# Nanobody design against a Bacillales regulatory protein

The target was a regulatory protein from Bacillales, possibly one domain of it.

Target sequence: MTTLKIGHGNIVIAHRVLTIEEAATETVRRIMRKEQDENRLVDGTAGHKTRSLIFMNSGHVVASAIRKKTLIRRLKEKRSGKNKDGNHVDSE

Starting nanobody, numbered sequentially along the chain: QVQLVESGGGLVQAGGSLRLSCAASGFTISSSFVYWYRQAPGKEREWVAAILVALGITEYADSVKGRFTISRDNAKNTVYLQMNSLKPEDTAVYYCYVSGDDGYWGQGTQVTVSA

All structures and outcomes here were computed predictions, untested by experiment.

## 1. L52I/S99G

In the starting design, the first parent, binder L52 in CDR2 lay against target F55, and S99 in CDR3 hydrogen-bonded to target E21. The model judged this candidate far less likely to bind, and it was dropped. It could not be placed reliably on the target. Glycine's missing hydroxyl or isoleucine's different branching may have been responsible.

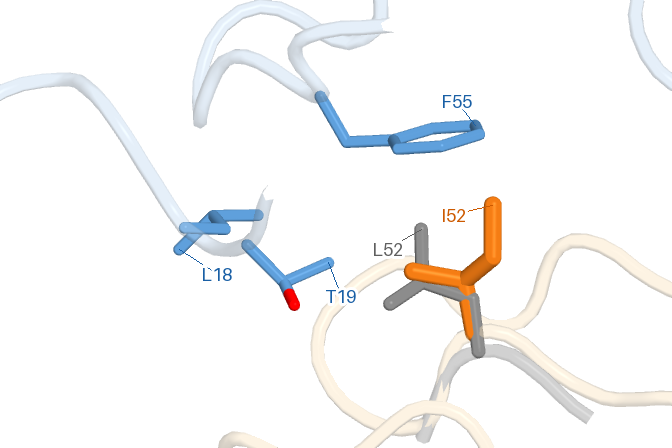
L52I near target L18, T19 and F55, with the old side chain gray, the new one orange and target residues blue. Dashes in these pictures mark polar contacts in a single prediction; the description keeps to bonds found in a majority of the models.

## 2. L52W/D101L

Binder L52 touched target F55, while D101 in CDR3 rested on target I72 and formed a salt bridge with K76. Predicted binding became far less likely, so the parent stayed. No dependable pose emerged. Tryptophan may have been too bulky, and leucine could not replace the charge pair.

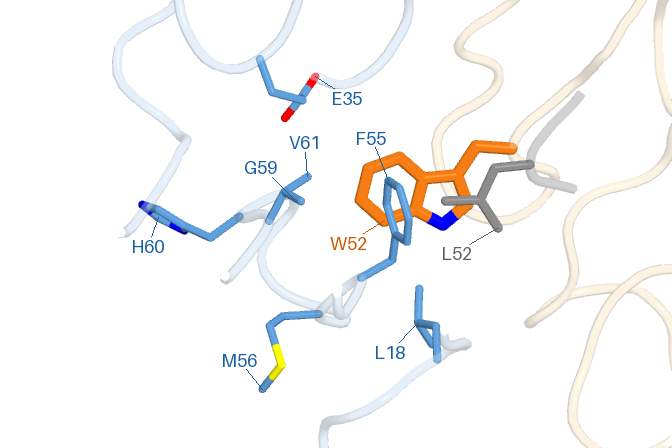
L52W with target residues including L18, E35 and F55.

## 3. S31L/L52I

Binder S31 in CDR1 contacted target L18, and binder L52 contacted target F55. By the model, the pair was less likely to bind, and it was not kept. L31 only grazed target L18 and T19, whereas I52 met target I31 and F55, and binder L55 also reached F55. These added contacts did not explain the decline.

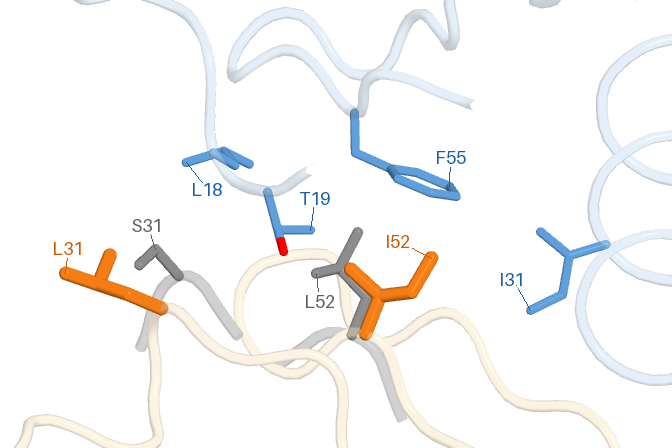
S31L/L52I beside target L18, T19, I31 and F55.

## 4. L55Q/S99D

Binder L55 in CDR2 leaned on target L18, and S99 supplied a hydrogen bond to target E21. This candidate was set aside as less likely to bind in the model. Q55 still touched L18. D99 formed a salt bridge with target K68 but sat near the negative E21, and binder G100 lost its backbone hydrogen bond to K68. Repulsion, or a more polar neighbor for L18, may have outweighed the new bridge.

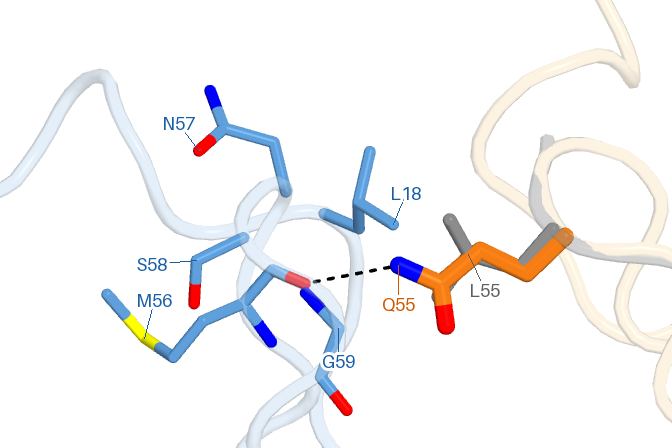
L55Q near target L18, M56 and G59.

## 5. G100F/D101L

In CDR3, the backbone of binder G100 hydrogen-bonded to target K68, and D101 engaged target I72 and K76. The swaps lowered the predicted likelihood of binding and were discarded. F100 found no lasting contact, and L101 merely brushed I72 and K76. Two polar interactions had apparently been traded for very little packing.

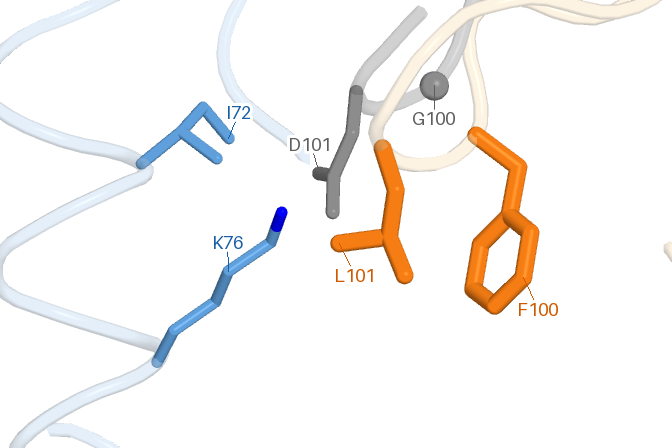
G100F/D101L with target I72 and K76.

## 6. G100F/G103E

Binder G100 held target K68 through its backbone, while G103, also in CDR3, had no stable partner. The model found this candidate about as likely to bind as the parent, which was retained. F100 now lay against target T19 and I72, and E103 made no steady contact. Binder S99 switched its hydrogen bond from target E21 to K68. Gains and losses may have balanced.

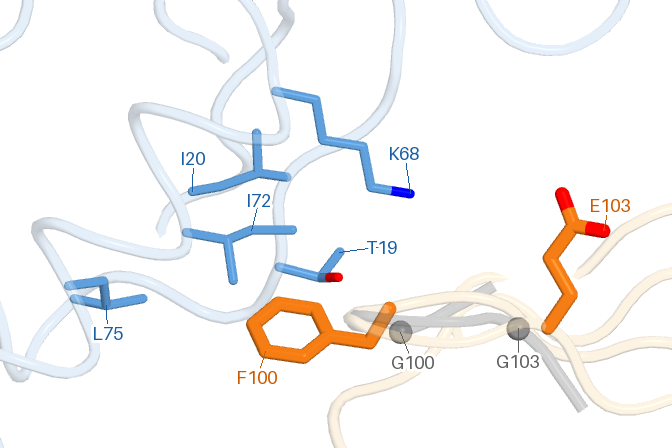
G100F/G103E with target T19, K68 and I72.

## 7. F33M/T58I

Binder F33 in CDR1 sat among target T19, E21, I31 and F55, and the backbone of T58 in CDR2 hydrogen-bonded to target K34. The result was more likely to bind, by the model, and became the parent. M33 kept the ring's partners except T19, while I58 only skimmed K34. Binder L52 picked up T19, and binder I57 gained target I31 and F55. Flexible methionine may have let CDR2 settle closer, although neither swap was tested alone.

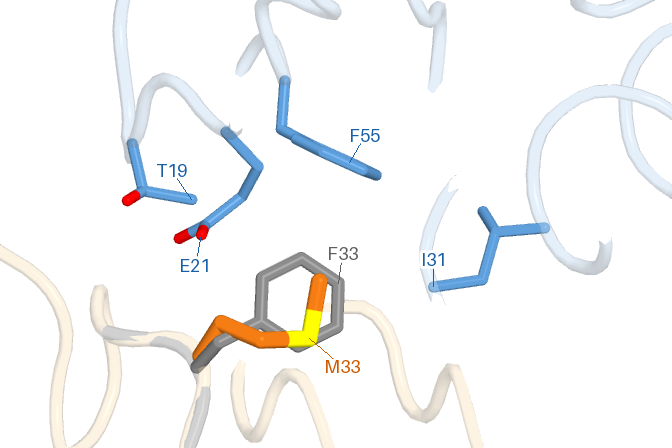
F33M among target T19, E21, I31 and F55.

## 8. L52F/I57M

In the new parent, L52 touched target T19 and F55, and I57 touched target I31 and F55. Binding was predicted to be less likely, and neither swap survived. F52 added target L18, while M57 kept F55 but exchanged I31 for target E35. Losing a hydrophobic partner, or crowding by the larger ring, could account for this.

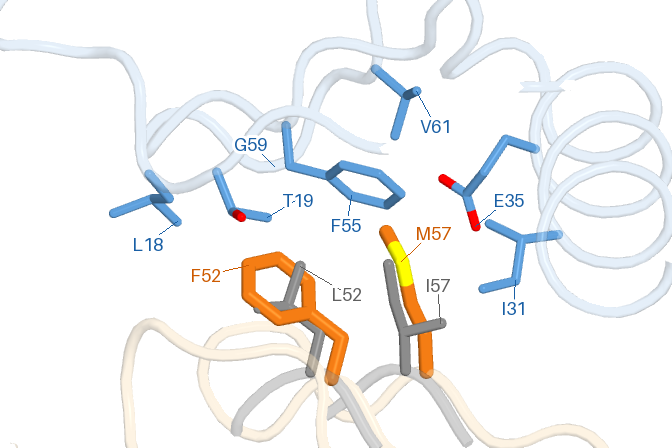
L52F/I57M near target L18, I31, E35 and F55.

## 9. S31I/M33K

Binder S31 lightly touched target L18 and T19, and M33 nestled against target E21, I31 and F55. The candidate came out far less likely to bind in the model and was rejected. Its position on the target was uncertain. Despite the nearby E21, burying lysine's charge against hydrophobic residues was plausibly costly, though S31I may have contributed.

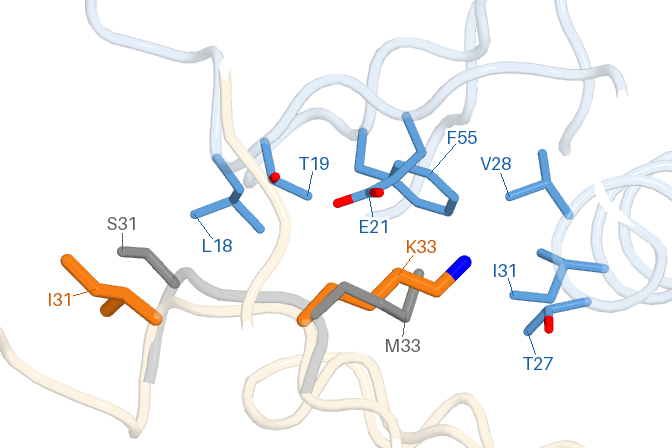
S31I/M33K laid onto the parent's pose, near target L18, E21, I31 and F55.

## 10. A50L/A54R

In CDR2, binder A50 and A54 made glancing contact with target T27 and L18, respectively. Enlarging them made modelled binding less likely, so the parent stood. L50 reached target I31 and R54 lay along L18. However, binder Y35 lost its packing against T27, and framework W47 lost its contact with target E26 and its hydrogen bond to T27. The extra bulk may have displaced these aromatic residues from the target helix.

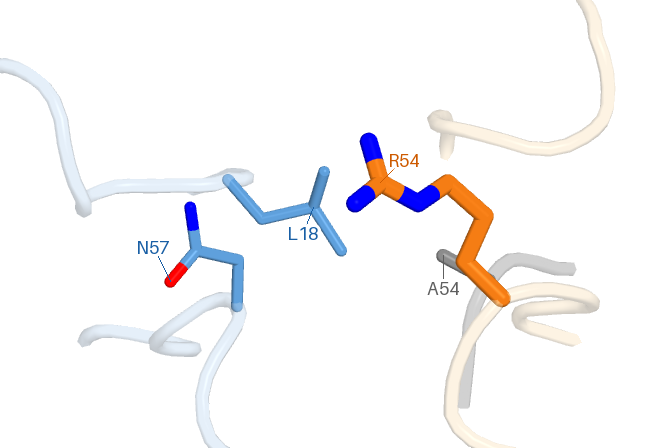
A54R beside target L18 and N57.

## 11. D101I/G103E

Binder D101 touched target I72 and paired with K76, while G103 had no regular contact. The model rated this candidate more likely to bind, making it the next parent. I101 packed against target I72 and L75, E103 formed a salt bridge with target K68, and binder D102 took over the bridge to K76. The loop probably benefited from adding hydrophobic contact while keeping acidic partners for the lysines.

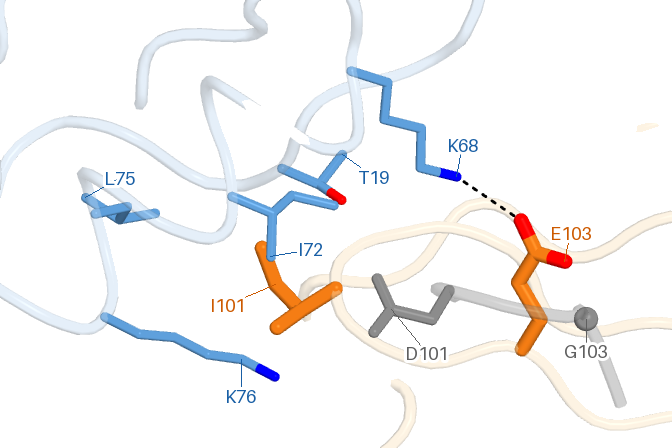
D101I/G103E near target K68, I72, L75 and K76, with the old binder laid onto the new pose.

## 12. L55V/G100L

Binder L55 spanned target L18 and G59, and the G100 backbone now hydrogen-bonded to target E21. The computed likelihood of binding fell sharply, and the candidate was dropped. V55 retained only G59, and L100 scarcely reached target K68 and I72. Binder S99 lost its bond to E21, and D102 and E103 lost their salt bridges. Leucine may have distorted CDR3 while the shorter valine gave up packing.

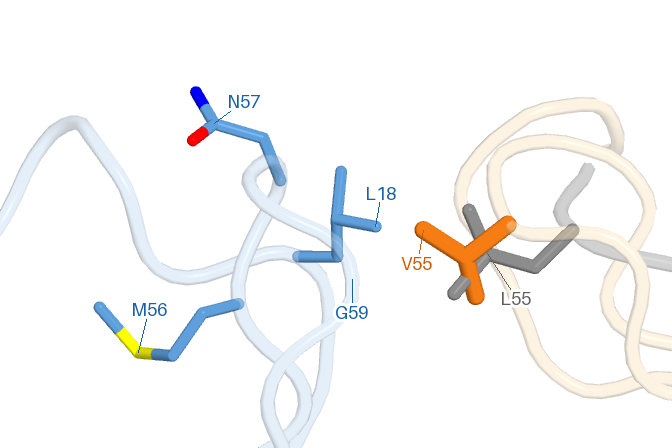
L55V near target L18, M56, N57 and G59.

## 13. Y35R/E103T

Binder Y35 in CDR1 rested on target T27, and E103 paired with target K68. Predicted binding was about as likely as before, leaving the parent in place. R35 formed a salt bridge with target E21 and hydrogen bonds to T25 and T27. T103 hardly met K68, and binder S99 lost its bond to that lysine. One set of polar contacts seemingly compensated for another.

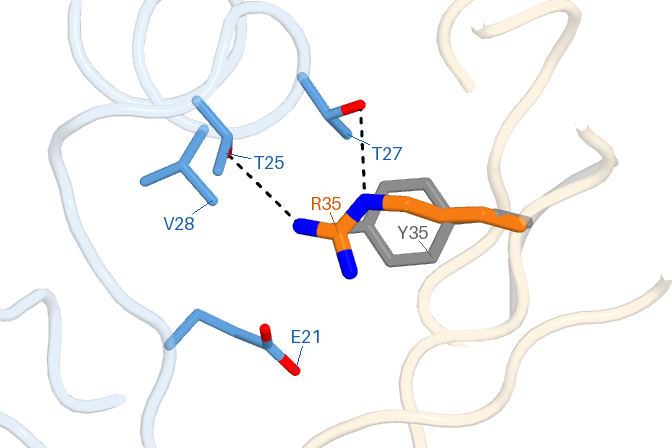
Y35R among target E21, T25, T27 and V28.

## 14. S31G/I101D

Binder S31 grazed target L18 and T19, while I101 covered target I72 and L75. This pair was less likely to bind, according to the model, and was not adopted. G31 kept the same faint contacts, and D101 touched target K76 without forming a salt bridge. Lost hydrophobic packing was a plausible cause, although the glycine could also have loosened CDR1.

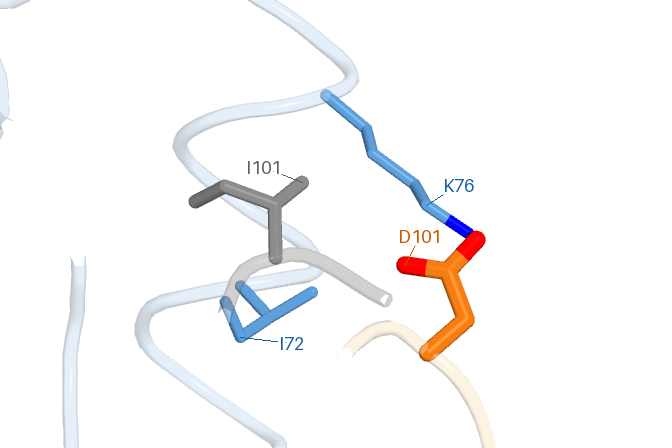
I101D near target I72 and K76, with the old binder laid onto the new pose.

## 15. I58W/E59L

Binder I58 barely reached target K34, whereas its CDR2 neighbor E59 lay across target R30, I31 and K34, forming a salt bridge with the last. The model made the candidate far less likely to bind, and it was discarded. W58 found no stable partner, and L59 kept only I31. Removing an acid from this basic stretch of helix probably hurt, but the swaps were not separated.

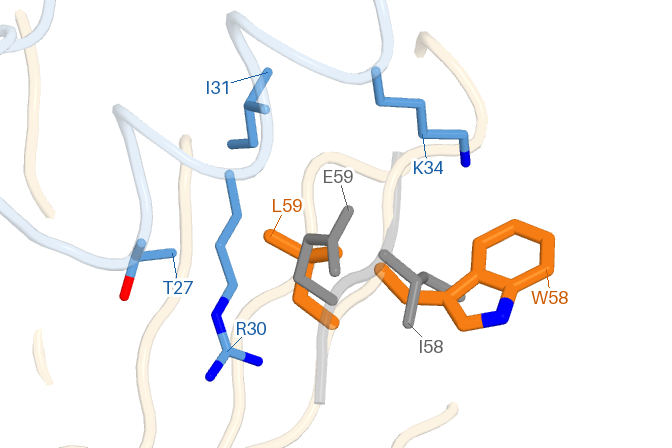
I58W/E59L with target T27, R30, I31 and K34.

## 16. I29L/V53I

Neither binder I29 in CDR1 nor V53 in CDR2 touched the target consistently. The swaps made binding more likely in the model and were kept. Both new residues also stayed off the interface. Binder L55 and I57 gained contact with target F55, while E59 lost its packing against target K34 and E103 its bridge to target K68. Indirect loop adjustment was possible, but the contacts gave no clear explanation.

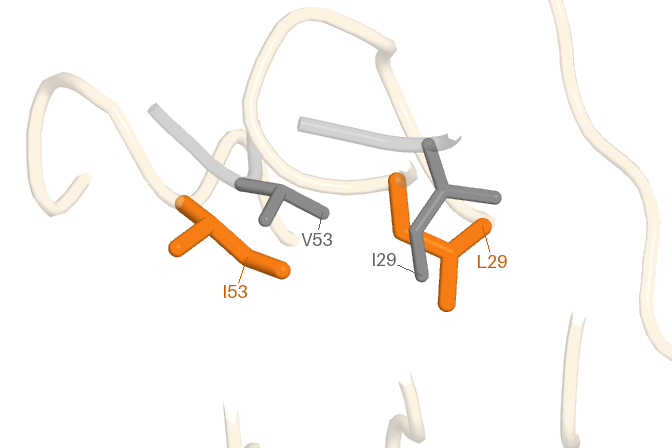
I29L/V53I, with no target residue close enough to be drawn.

## Final design and target preferences

Candidate 16 was the best overall. It carried I29L/F33M/V53I/T58I/D101I/G103E, had a confidently modelled interface, and was predicted to be far more likely to bind than the start.

Final sequence: QVQLVESGGGLVQAGGSLRLSCAASGFTLSSSMVYWYRQAPGKEREWVAAILIALGIIEYADSVKGRFTISRDNAKNTVYLQMNSLKPEDTAVYYCYVSGIDEYWGQGTQVTVSA

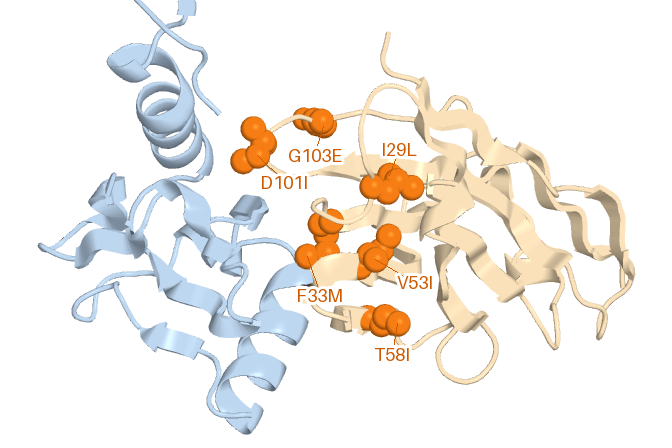
The whole final complex, with the target pale blue, the binder pale orange and side chains changed from the start as orange spheres.

The predictions favored medium-sized hydrophobic side chains at binder M33, L52, L55 and I57, covering target L18, T19, I31 and F55. They also favored keeping binder Y35 and W47 against target T27, and acids at binder E59 and D62 facing target K34 and R30. Arginine at binder position 35 was tolerated alongside E103T.

In CDR3, the preferred arrangement had small S99 and G100 hydrogen-bonding to target E21, S99 also reaching target K68, and D102 pairing with target K76. Isoleucine at binder position 101 was favored together with E103, although its partner shifted to target T19 in the final model.

Because swaps came in pairs, individual blame remained uncertain. The predictions disfavored candidates that put a charge at binder position 33 or 99, replaced S31, L52 or L55, enlarged A50 and A54 together, or removed the acid at position 59.